Client: The target is a bacterial DUF5615 domain-containing protein: MRFLLDEDVHVKLIDWLKEAGHDAIRVPSGFKNGQVIGLARTESRVLITRDKDFSNRFMYPPEKSAGVVVLSIHPPQLDKLISALTLLLEKLPSEKDFSGKLIILQEQGYRLLS

The starting antibody Fv, numbered sequentially along each chain, is: VH: QVQLVQSGAEVKKPGSSVKVSCKASGGIIIKFKISWVRQAPGQGLEWMGWIRLYFGLTNYAQKFQGRVIITADESSNTAYMELNSLKSEDTAVYYCAKSYLEEDKKRKTPTLYGLDIWGQGTMVTVSS VL: DIVLTQTPLSLPVSLGDQASISCRSSQSLLASNGNNYLHWYLQKPGQSPKLLIYKASDRFSGVPDRFSGSGSGTDFTLKISRVEAEDLGVYFCSQSVFWSSLTFGAGTKLELK

In silico complex, binder last:
Amino acid sequence: MRFLLDEDVHVKLIDWLKEAGHDAIRVPSGFKNGQVIGLARTESRVLITRDKDFSNRFMYPPEKSAGVVVLSIHPPQLDKLISALTLLLEKLPSEKDFSGKLIILQEQGYRLLS
Amino acid sequence: QVQLVQSGAEVKKPGSSVKVSCKASGGIIIKFKISWVRQAPGQGLEWMGWIRLYFGLTNYAQKFQGRVIITADESSNTAYMELNSLKSEDTAVYYCAKSYLEEDKKRKTPTLYGLDIWGQGTMVTVSS
Amino acid sequence: DIVLTQTPLSLPVSLGDQASISCRSSQSLLASNGNNYLHWYLQKPGQSPKLLIYKASDRFSGVPDRFSGSGSGTDFTLKISRVEAEDLGVYFCSQSVFWSSLTFGAGTKLELK
């Protein structure tokens, strides 16, 4: 899978995604939300972010994207984050499962909102 | 050169516990994903679980959930597997092994694959 | 859970024969990065398993070129072009497609007739 990690995501998450065989990059420092989603769309990458603003479907329509995963794990502990993402990727193993989707990832599961 | 050296053979009674050690040399255990795999006499290989210390993660096969505890100690460069409530069917050779990390210089995506370095194995015999 | 089915379970050979071992997976092992997360091991009598082939077809360091792996998705094959005495033992296939777990096939015993 191809991912784009927002600046607010745990710094070690990219290392895990690479170990799991994914193509992952981080957003350049200082990008605003419009630039973040623009980069994700241009690069055809699933966006992973902690910023709840990306769950606003009118401001950031998921239909134009490869997928958006909004992390809703508080506090954002790395082991809980990886465990939740591991389950998500096992249930949704292909790029087609993510394309055009908004996903809210929680500690105990996920919500698919489009 | 990375090596994994395990603790010696053990004879245990049913209902007791065993803790097997796996000491790494030629590398740092925090960088490894260490799996534990057992093999009963004349049988195949059975994955028990793994530890990935860098991320603070463990995972266990469903069959062993609740009976197995996998830990690692960075200061001693050693991984451990503890199996509780031993039964005669737990008689096996227990292996530790690390996942192979292949670094793709072109893509710079170091990815984990099969188990490239194995410990020598630890025979655990459970007899009444 | 991903199930790996190896065939045959026992393979009697003469030295110099070609040998072929099959591994079939209940799910595709082909990841979106184009790699098959299927690996082959040899366990000689009294020894730990040794990695032979990873990513279905890549020979691990020091493995002779008489060993070759092929296949994609759910069907995989290990071939030995000319069996030597040191090749005798039990061959296991294994998968690691989801990072979170590993599965082994039941093994194929390569033995002299």

Consultant: Every structure and binding outcome here is computed rather than measured.

Client: What happens with heavy Y54E + heavy T111I + light W99R?

Consultant: Predicted affinity falls sharply, and no reliable pose emerges. In the starting design, heavy Tyr54 hydrogen-bonds to target Asp15, heavy Thr111 to the backbone of target Lys18, and light Trp99 rests against target Trp16 and Ala20. Glutamate near Asp15 could be repelled, and arginine seems ill suited to a nonpolar patch, but their effects cannot be separated.

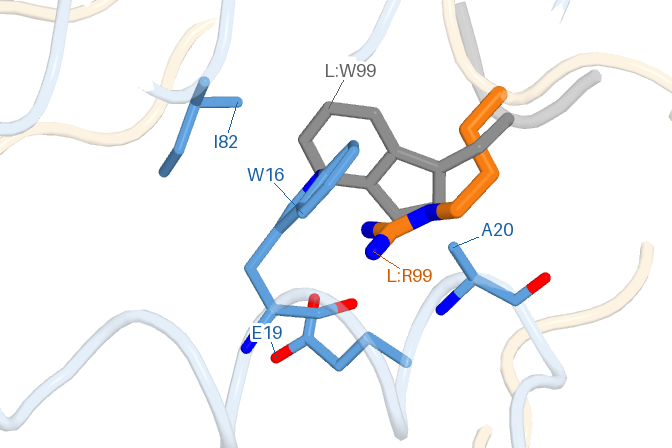
Light W99R, laid onto the earlier pose near target Trp16, Glu19, Ala20 and Ile82, with the old side chain gray, the new one orange and target residues blue. Each close-up shows one of several predicted models, with close polar atoms joined by dashes; some don't hold up in repeat predictions, and the text doesn't count them.

Client: How about heavy T111Y + heavy L112Y + light S100I?

Consultant: This mutant ranks lower than the starting design. The CDR-H3 tyrosines still touch target Gly21 and Glu19, but lose the hydrogen bonds their predecessors made to the backbone of target Lys18 and Glu19. Light Ile100 gives up serine's bond to target Glu90. Shedding polar contacts without replacement plausibly explains the decline.

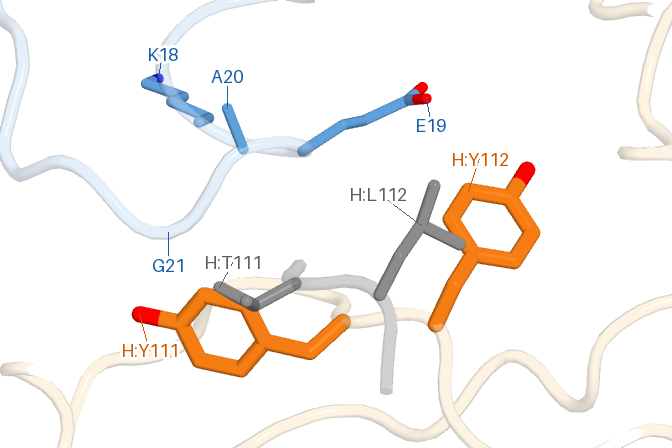
Heavy T111Y + heavy L112Y beside target Lys18, Glu19, Ala20 and Gly21.

Client: And heavy F55H alone?

Consultant: It is predicted to be strongly deleterious, leaving no dependable pose. Heavy Phe55, in CDR-H2, nestles among helical target residues Asp15, Trp16, Glu19, Leu78 and Ile82. Histidine is smaller and more polar, so it probably fills this partly greasy site poorly. Here a single side chain accounts for the loss.

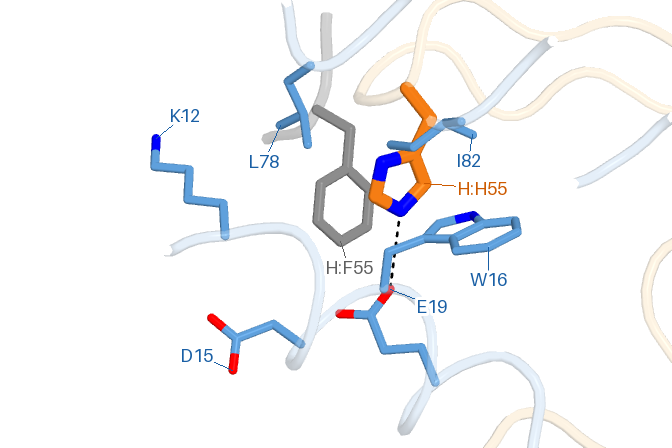
Heavy F55H among target Lys12, Asp15, Trp16, Glu19, Leu78 and Ile82.

Client: What about heavy K108N + heavy T111A + light F98P?

Consultant: Predicted affinity rises, making this the incumbent. In CDR-L3, light Phe98 lay against target Glu90, whereas proline meets target Ala20, and neighboring light Trp99 gains a hydrogen bond to the backbone of target Trp16. Heavy Ala111 loses threonine's hydrogen bond, and heavy Asn108 only grazes target Lys18, as lysine did. A better seated light loop may be responsible, though no mutation is tested separately.

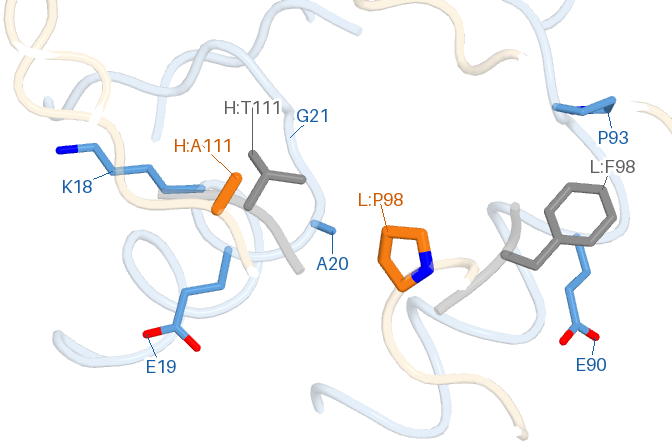
Heavy T111A + light F98P with target Lys18, Glu19, Ala20, Gly21 and Glu90.

Client: Building on that, heavy Y54R + heavy T109H + light N33Y?

Consultant: The mutant ranks far lower, with too uncertain a pose to describe. It replaces heavy Tyr54, which lies against target Lys12 and Asp15, heavy Thr109, which touches target Lys18, and light Asn33, which bonds to the backbone of target Gly21. Any of them could contribute.

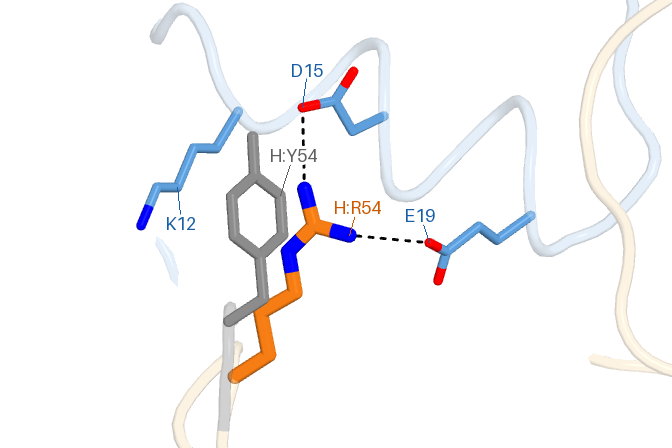
Heavy Y54R near target Lys12, Asp15 and Glu19.

Client: How does heavy P110K + heavy L112R + light P98S fare?

Consultant: It is predicted to be neutral, so the incumbent stays. Heavy Lys110 makes a backbone hydrogen bond with target Lys18, where proline's was with Glu19. Heavy Arg112 bonds to the backbone of target Glu19, as leucine did, but forms no salt bridge. Light Ser98 lets go of target Ala20, while heavy Asn108 picks up target Asp23. Gains and losses appear to cancel.

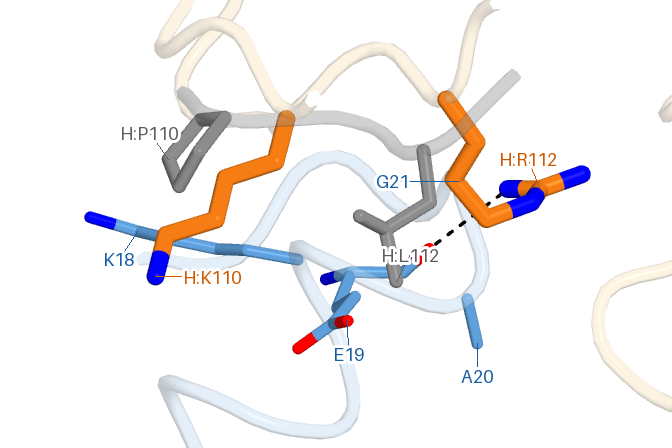
Heavy P110K + heavy L112R beside target Lys18, Glu19, Ala20 and Gly21.

Client: And heavy R52K + heavy Y54S + light N33V?

Consultant: Predicted affinity decreases greatly. Heavy Lys52 preserves arginine's salt bridge to target Glu19. Heavy Ser54, however, only brushes target Lys12 and Leu78, losing tyrosine's packing and hydrogen bonds, and light Val33 cannot supply asparagine's bond to target Gly21. The missing tyrosine ring is my main suspect, since it covered much more of the helix.

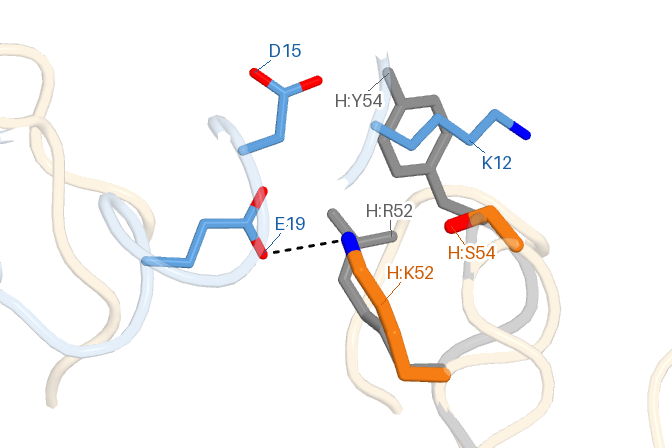
Heavy Y54S + heavy R52K facing target Lys12, Asp15 and Glu19.

Client: What does heavy Y54F + heavy R107F + heavy A111G do?

Consultant: It ranks lower than the incumbent. Heavy Phe54 retains the packing on target Lys12 and Asp15 and the backbone bond to Lys12, but lacks the hydroxyl that bonded to Asp15. Heavy Phe107 forfeits arginine's salt bridge to target Asp23. Heavy Gly111 makes as little contact as alanine and may loosen the loop, where heavy Leu112 loses its backbone bond to target Glu19.

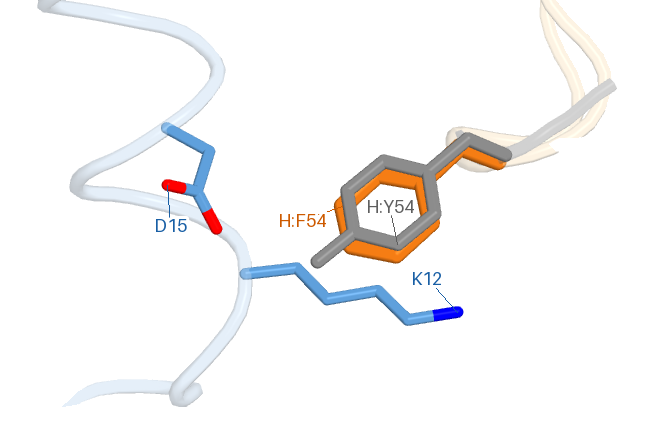
Heavy Y54F against target Lys12 and Asp15.

Client: How about heavy Y54L + heavy A111M + light P98H?

Consultant: Predicted affinity falls steeply, and the pose becomes unreliable. Leucine offers neither the flat ring nor the hydroxyl of heavy Tyr54, which may matter beside target Asp15. Heavy Met111 adds bulk where there was little contact, and histidine replaces the light Pro98 that met target Ala20. Their individual effects are unresolved.

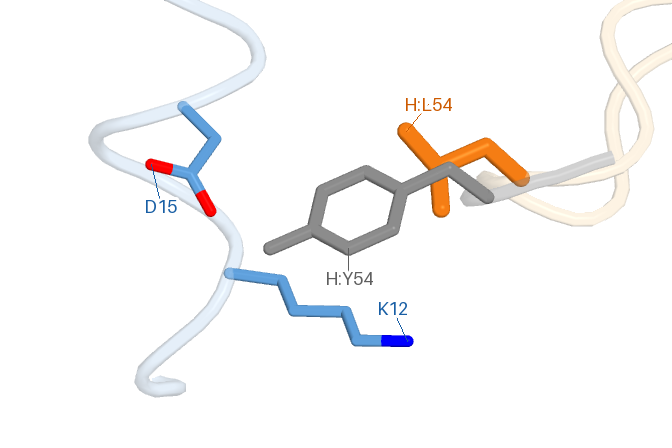
Heavy Y54L near target Lys12 and Asp15.

Client: And heavy Y54I + heavy R107V + light N33H?

Consultant: These are predicted to be highly deleterious together, with no trustworthy pose. Isoleucine cannot reproduce heavy Tyr54's side-chain bond to target Asp15, nor valine heavy Arg107's salt bridge to target Asp23. Histidine may also disturb light Asn33's contact with target Gly21. Nonpolar bulk alone seems insufficient at heavy 54.

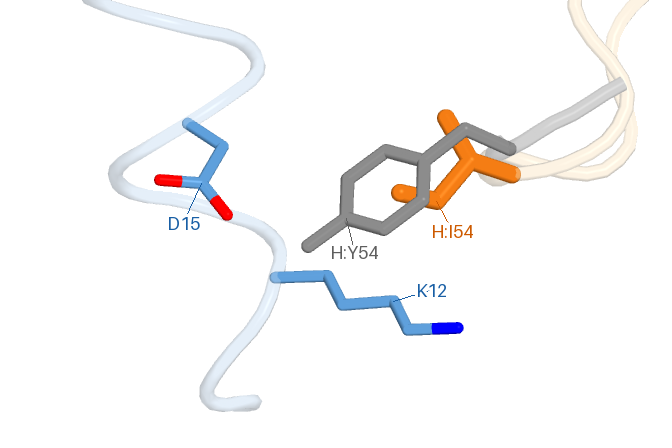
Heavy Y54I beside target Lys12 and Asp15.

Client: What comes of heavy Y54R + heavy F55Y + light P98I?

Consultant: The mutant ranks much lower, despite new polar contacts. Heavy Arg54 forms a salt bridge with target Asp15, and heavy Tyr55 hydrogen-bonds to target Glu19 and the Trp16 backbone. But both positions lose target Lys12, Tyr55 also leaves target Leu78, and light Ile98 leaves target Ala20. I infer that the new bonds do not repay the lost fit.

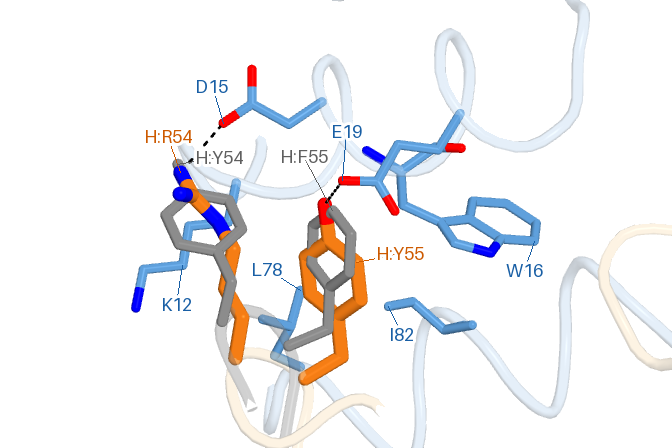
Heavy F55Y + heavy Y54R among target Lys12, Asp15, Trp16, Glu19, Leu78 and Ile82.

Client: What about heavy L112F by itself?

Consultant: Predicted affinity decreases. Phenylalanine still lies against target Glu19, but leucine's backbone hydrogen bond to that residue disappears, and the ring has no polar group to compensate. Heavy Arg107 also parts from target Asp23, suggesting that the larger side chain shifts CDR-H3.

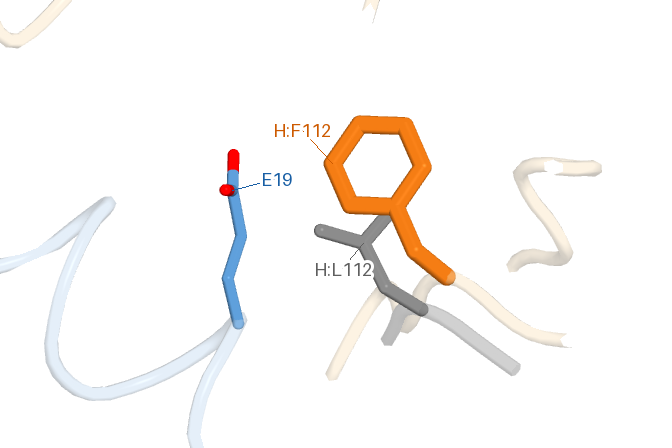
Heavy L112F next to target Glu19.

Client: And heavy R52S + heavy F55S + light N33W?

Consultant: This ranks far below the incumbent and yields no credible pose. Serine can replace neither heavy Arg52's salt bridge to target Glu19 nor heavy Phe55's packing against target Trp16 and Ile82. Light Trp33 adds a large ring where asparagine bonded to target Gly21. The earlier histidine result suggests that losing Phe55 might suffice.

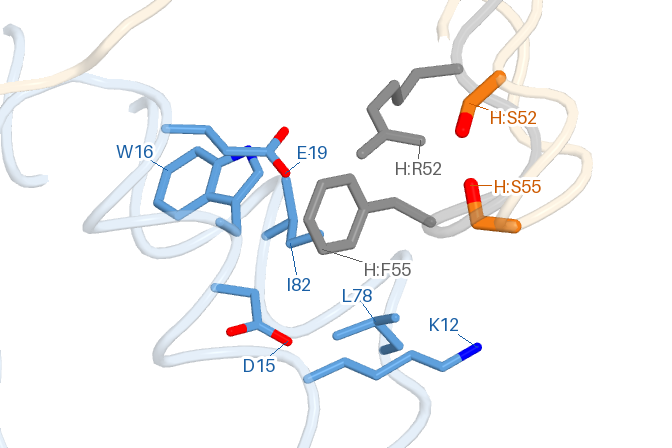
Heavy F55S + heavy R52S, laid onto the earlier pose near target Asp15, Trp16, Glu19 and Ile82.

Client: How does light S100E do?

Consultant: It is predicted to be deleterious. Light Ser100 has no consistent target contact in the incumbent, whereas glutamate brings a negative charge close to target Glu90. Repulsion is the likely cause, and heavy Arg107 and Leu112 also lose polar contacts. Even an idle position can apparently carry a penalty.

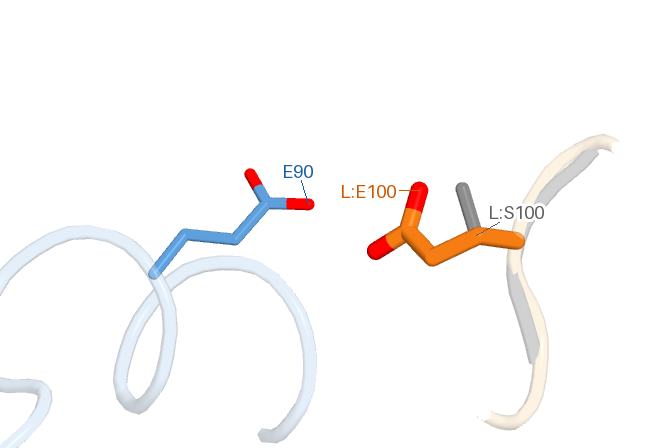
Light S100E near target Glu90.

Client: What about heavy P110S?

Consultant: Predicted affinity increases, and this becomes the incumbent. Proline packed against target Lys18 and made a backbone bond with Glu19. Serine instead bonds backbone to backbone with Lys18. Heavy Asn108 gains a hydrogen bond to target Asp23 and heavy Thr109 reaches target Gly21, although heavy Arg107 loses its salt bridge. Removing proline frees a backbone NH and relaxes the chain, which may help the loop settle.

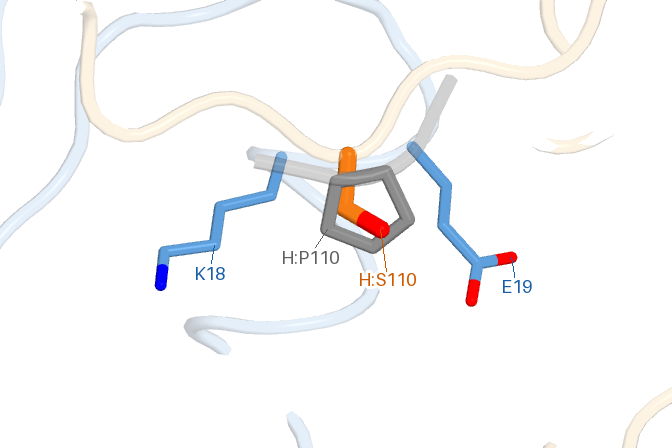
Heavy P110S beside target Lys18 and Glu19.

Client: From there, heavy A111I + heavy L112H + light N33V?

Consultant: The combination is predicted to be beneficial and takes over as incumbent. Heavy Ile111 packs against target Gly21, which alanine only skimmed. Heavy His112 trades leucine's backbone bond for a side-chain hydrogen bond to target Glu19, something neither phenylalanine nor tyrosine achieved. Heavy Ser110 adds a backbone bond to Glu19. Light Val33 drops the bond to Gly21, and light Tyr37 its bond to target Ala20. The heavy loop's gains seem to outweigh those losses, but credit cannot be divided.

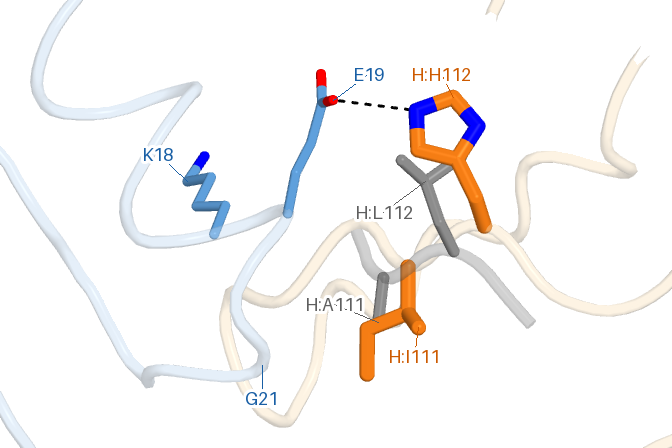
Heavy A111I + heavy L112H with target Lys18, Glu19 and Gly21.

Client: And heavy N108D + light P98L + light W99L?

Consultant: Predicted affinity falls a long way. Heavy Asn108 had lain along a target strand, bonding to Asp23 and the Ala24 backbone and touching Ile25. Aspartate abandons these for a salt bridge with target Lys18, perhaps repelled by Asp23. Light Leu98 loses target Ala20. Light Leu99 still touches target Trp16 and reaches Thr86, but lacks tryptophan's hydrogen bond and its contacts with target Glu19 and Ala20.

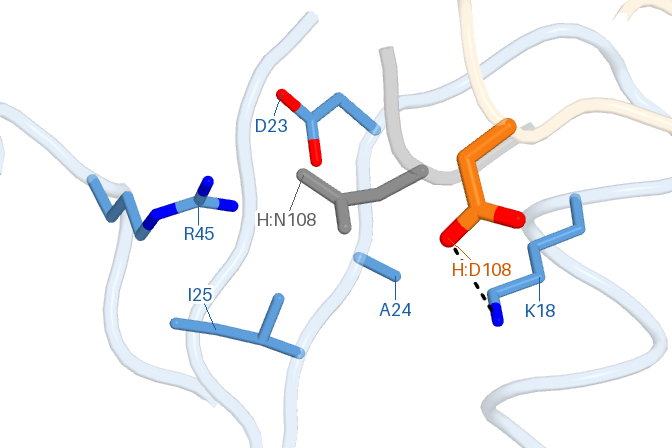
Heavy N108D near target Lys18, Asp23, Ala24, Ile25 and Arg45.

Client: Which design is best overall?

Consultant: The incumbent, which ranks far higher than the start and has a confidently predicted interface. Relative to the start, it carries heavy K108N + heavy P110S + heavy T111I + heavy L112H + light N33V + light F98P.

Its sequence is: VH: QVQLVQSGAEVKKPGSSVKVSCKASGGIIIKFKISWVRQAPGQGLEWMGWIRLYFGLTNYAQKFQGRVIITADESSNTAYMELNSLKSEDTAVYYCAKSYLEEDKKRNTSIHYGLDIWGQGTMVTVSS VL: DIVLTQTPLSLPVSLGDQASISCRSSQSLLASVGNNYLHWYLQKPGQSPKLLIYKASDRFSGVPDRFSGSGSGTDFTLKISRVEAEDLGVYFCSQSVPWSSLTFGAGTKLELK

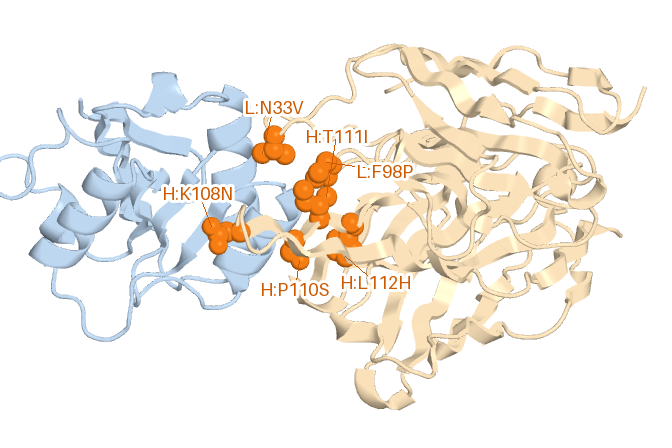
The final complex, with the target pale blue, the binder pale orange and side chains that differ from the start as orange spheres.

Client: What does this target want from a binder?

Consultant: The predictions favor keeping CDR-H2 intact against the target helix spanning Lys12 to Ala20. That means a positive heavy Arg52 for target Glu19, heavy Tyr54 with its ring and hydroxyl for target Lys12 and Asp15, and a nonpolar heavy Phe55 against target Trp16 and Ile82. Only Phe55 is tested alone among these, but every mutant replacing Tyr54 ranks lower.

In CDR-H3, they favor a neutral, polar heavy Asn108 along the target strand, heavy Ser110 with its backbone free to bond, nonpolar heavy Ile111 over target Gly21, and heavy His112 hydrogen-bonding to target Glu19. On the light chain, compact Pro98 and aromatic Trp99 cover target Ala20, with the tryptophan also gripping Trp16.

They disfavor more polar residues at heavy 55, phenylalanine at heavy 112, and acids near target Glu90 or, less certainly, Asp15 and Asp23. They also argue against trading close packing for a new salt bridge.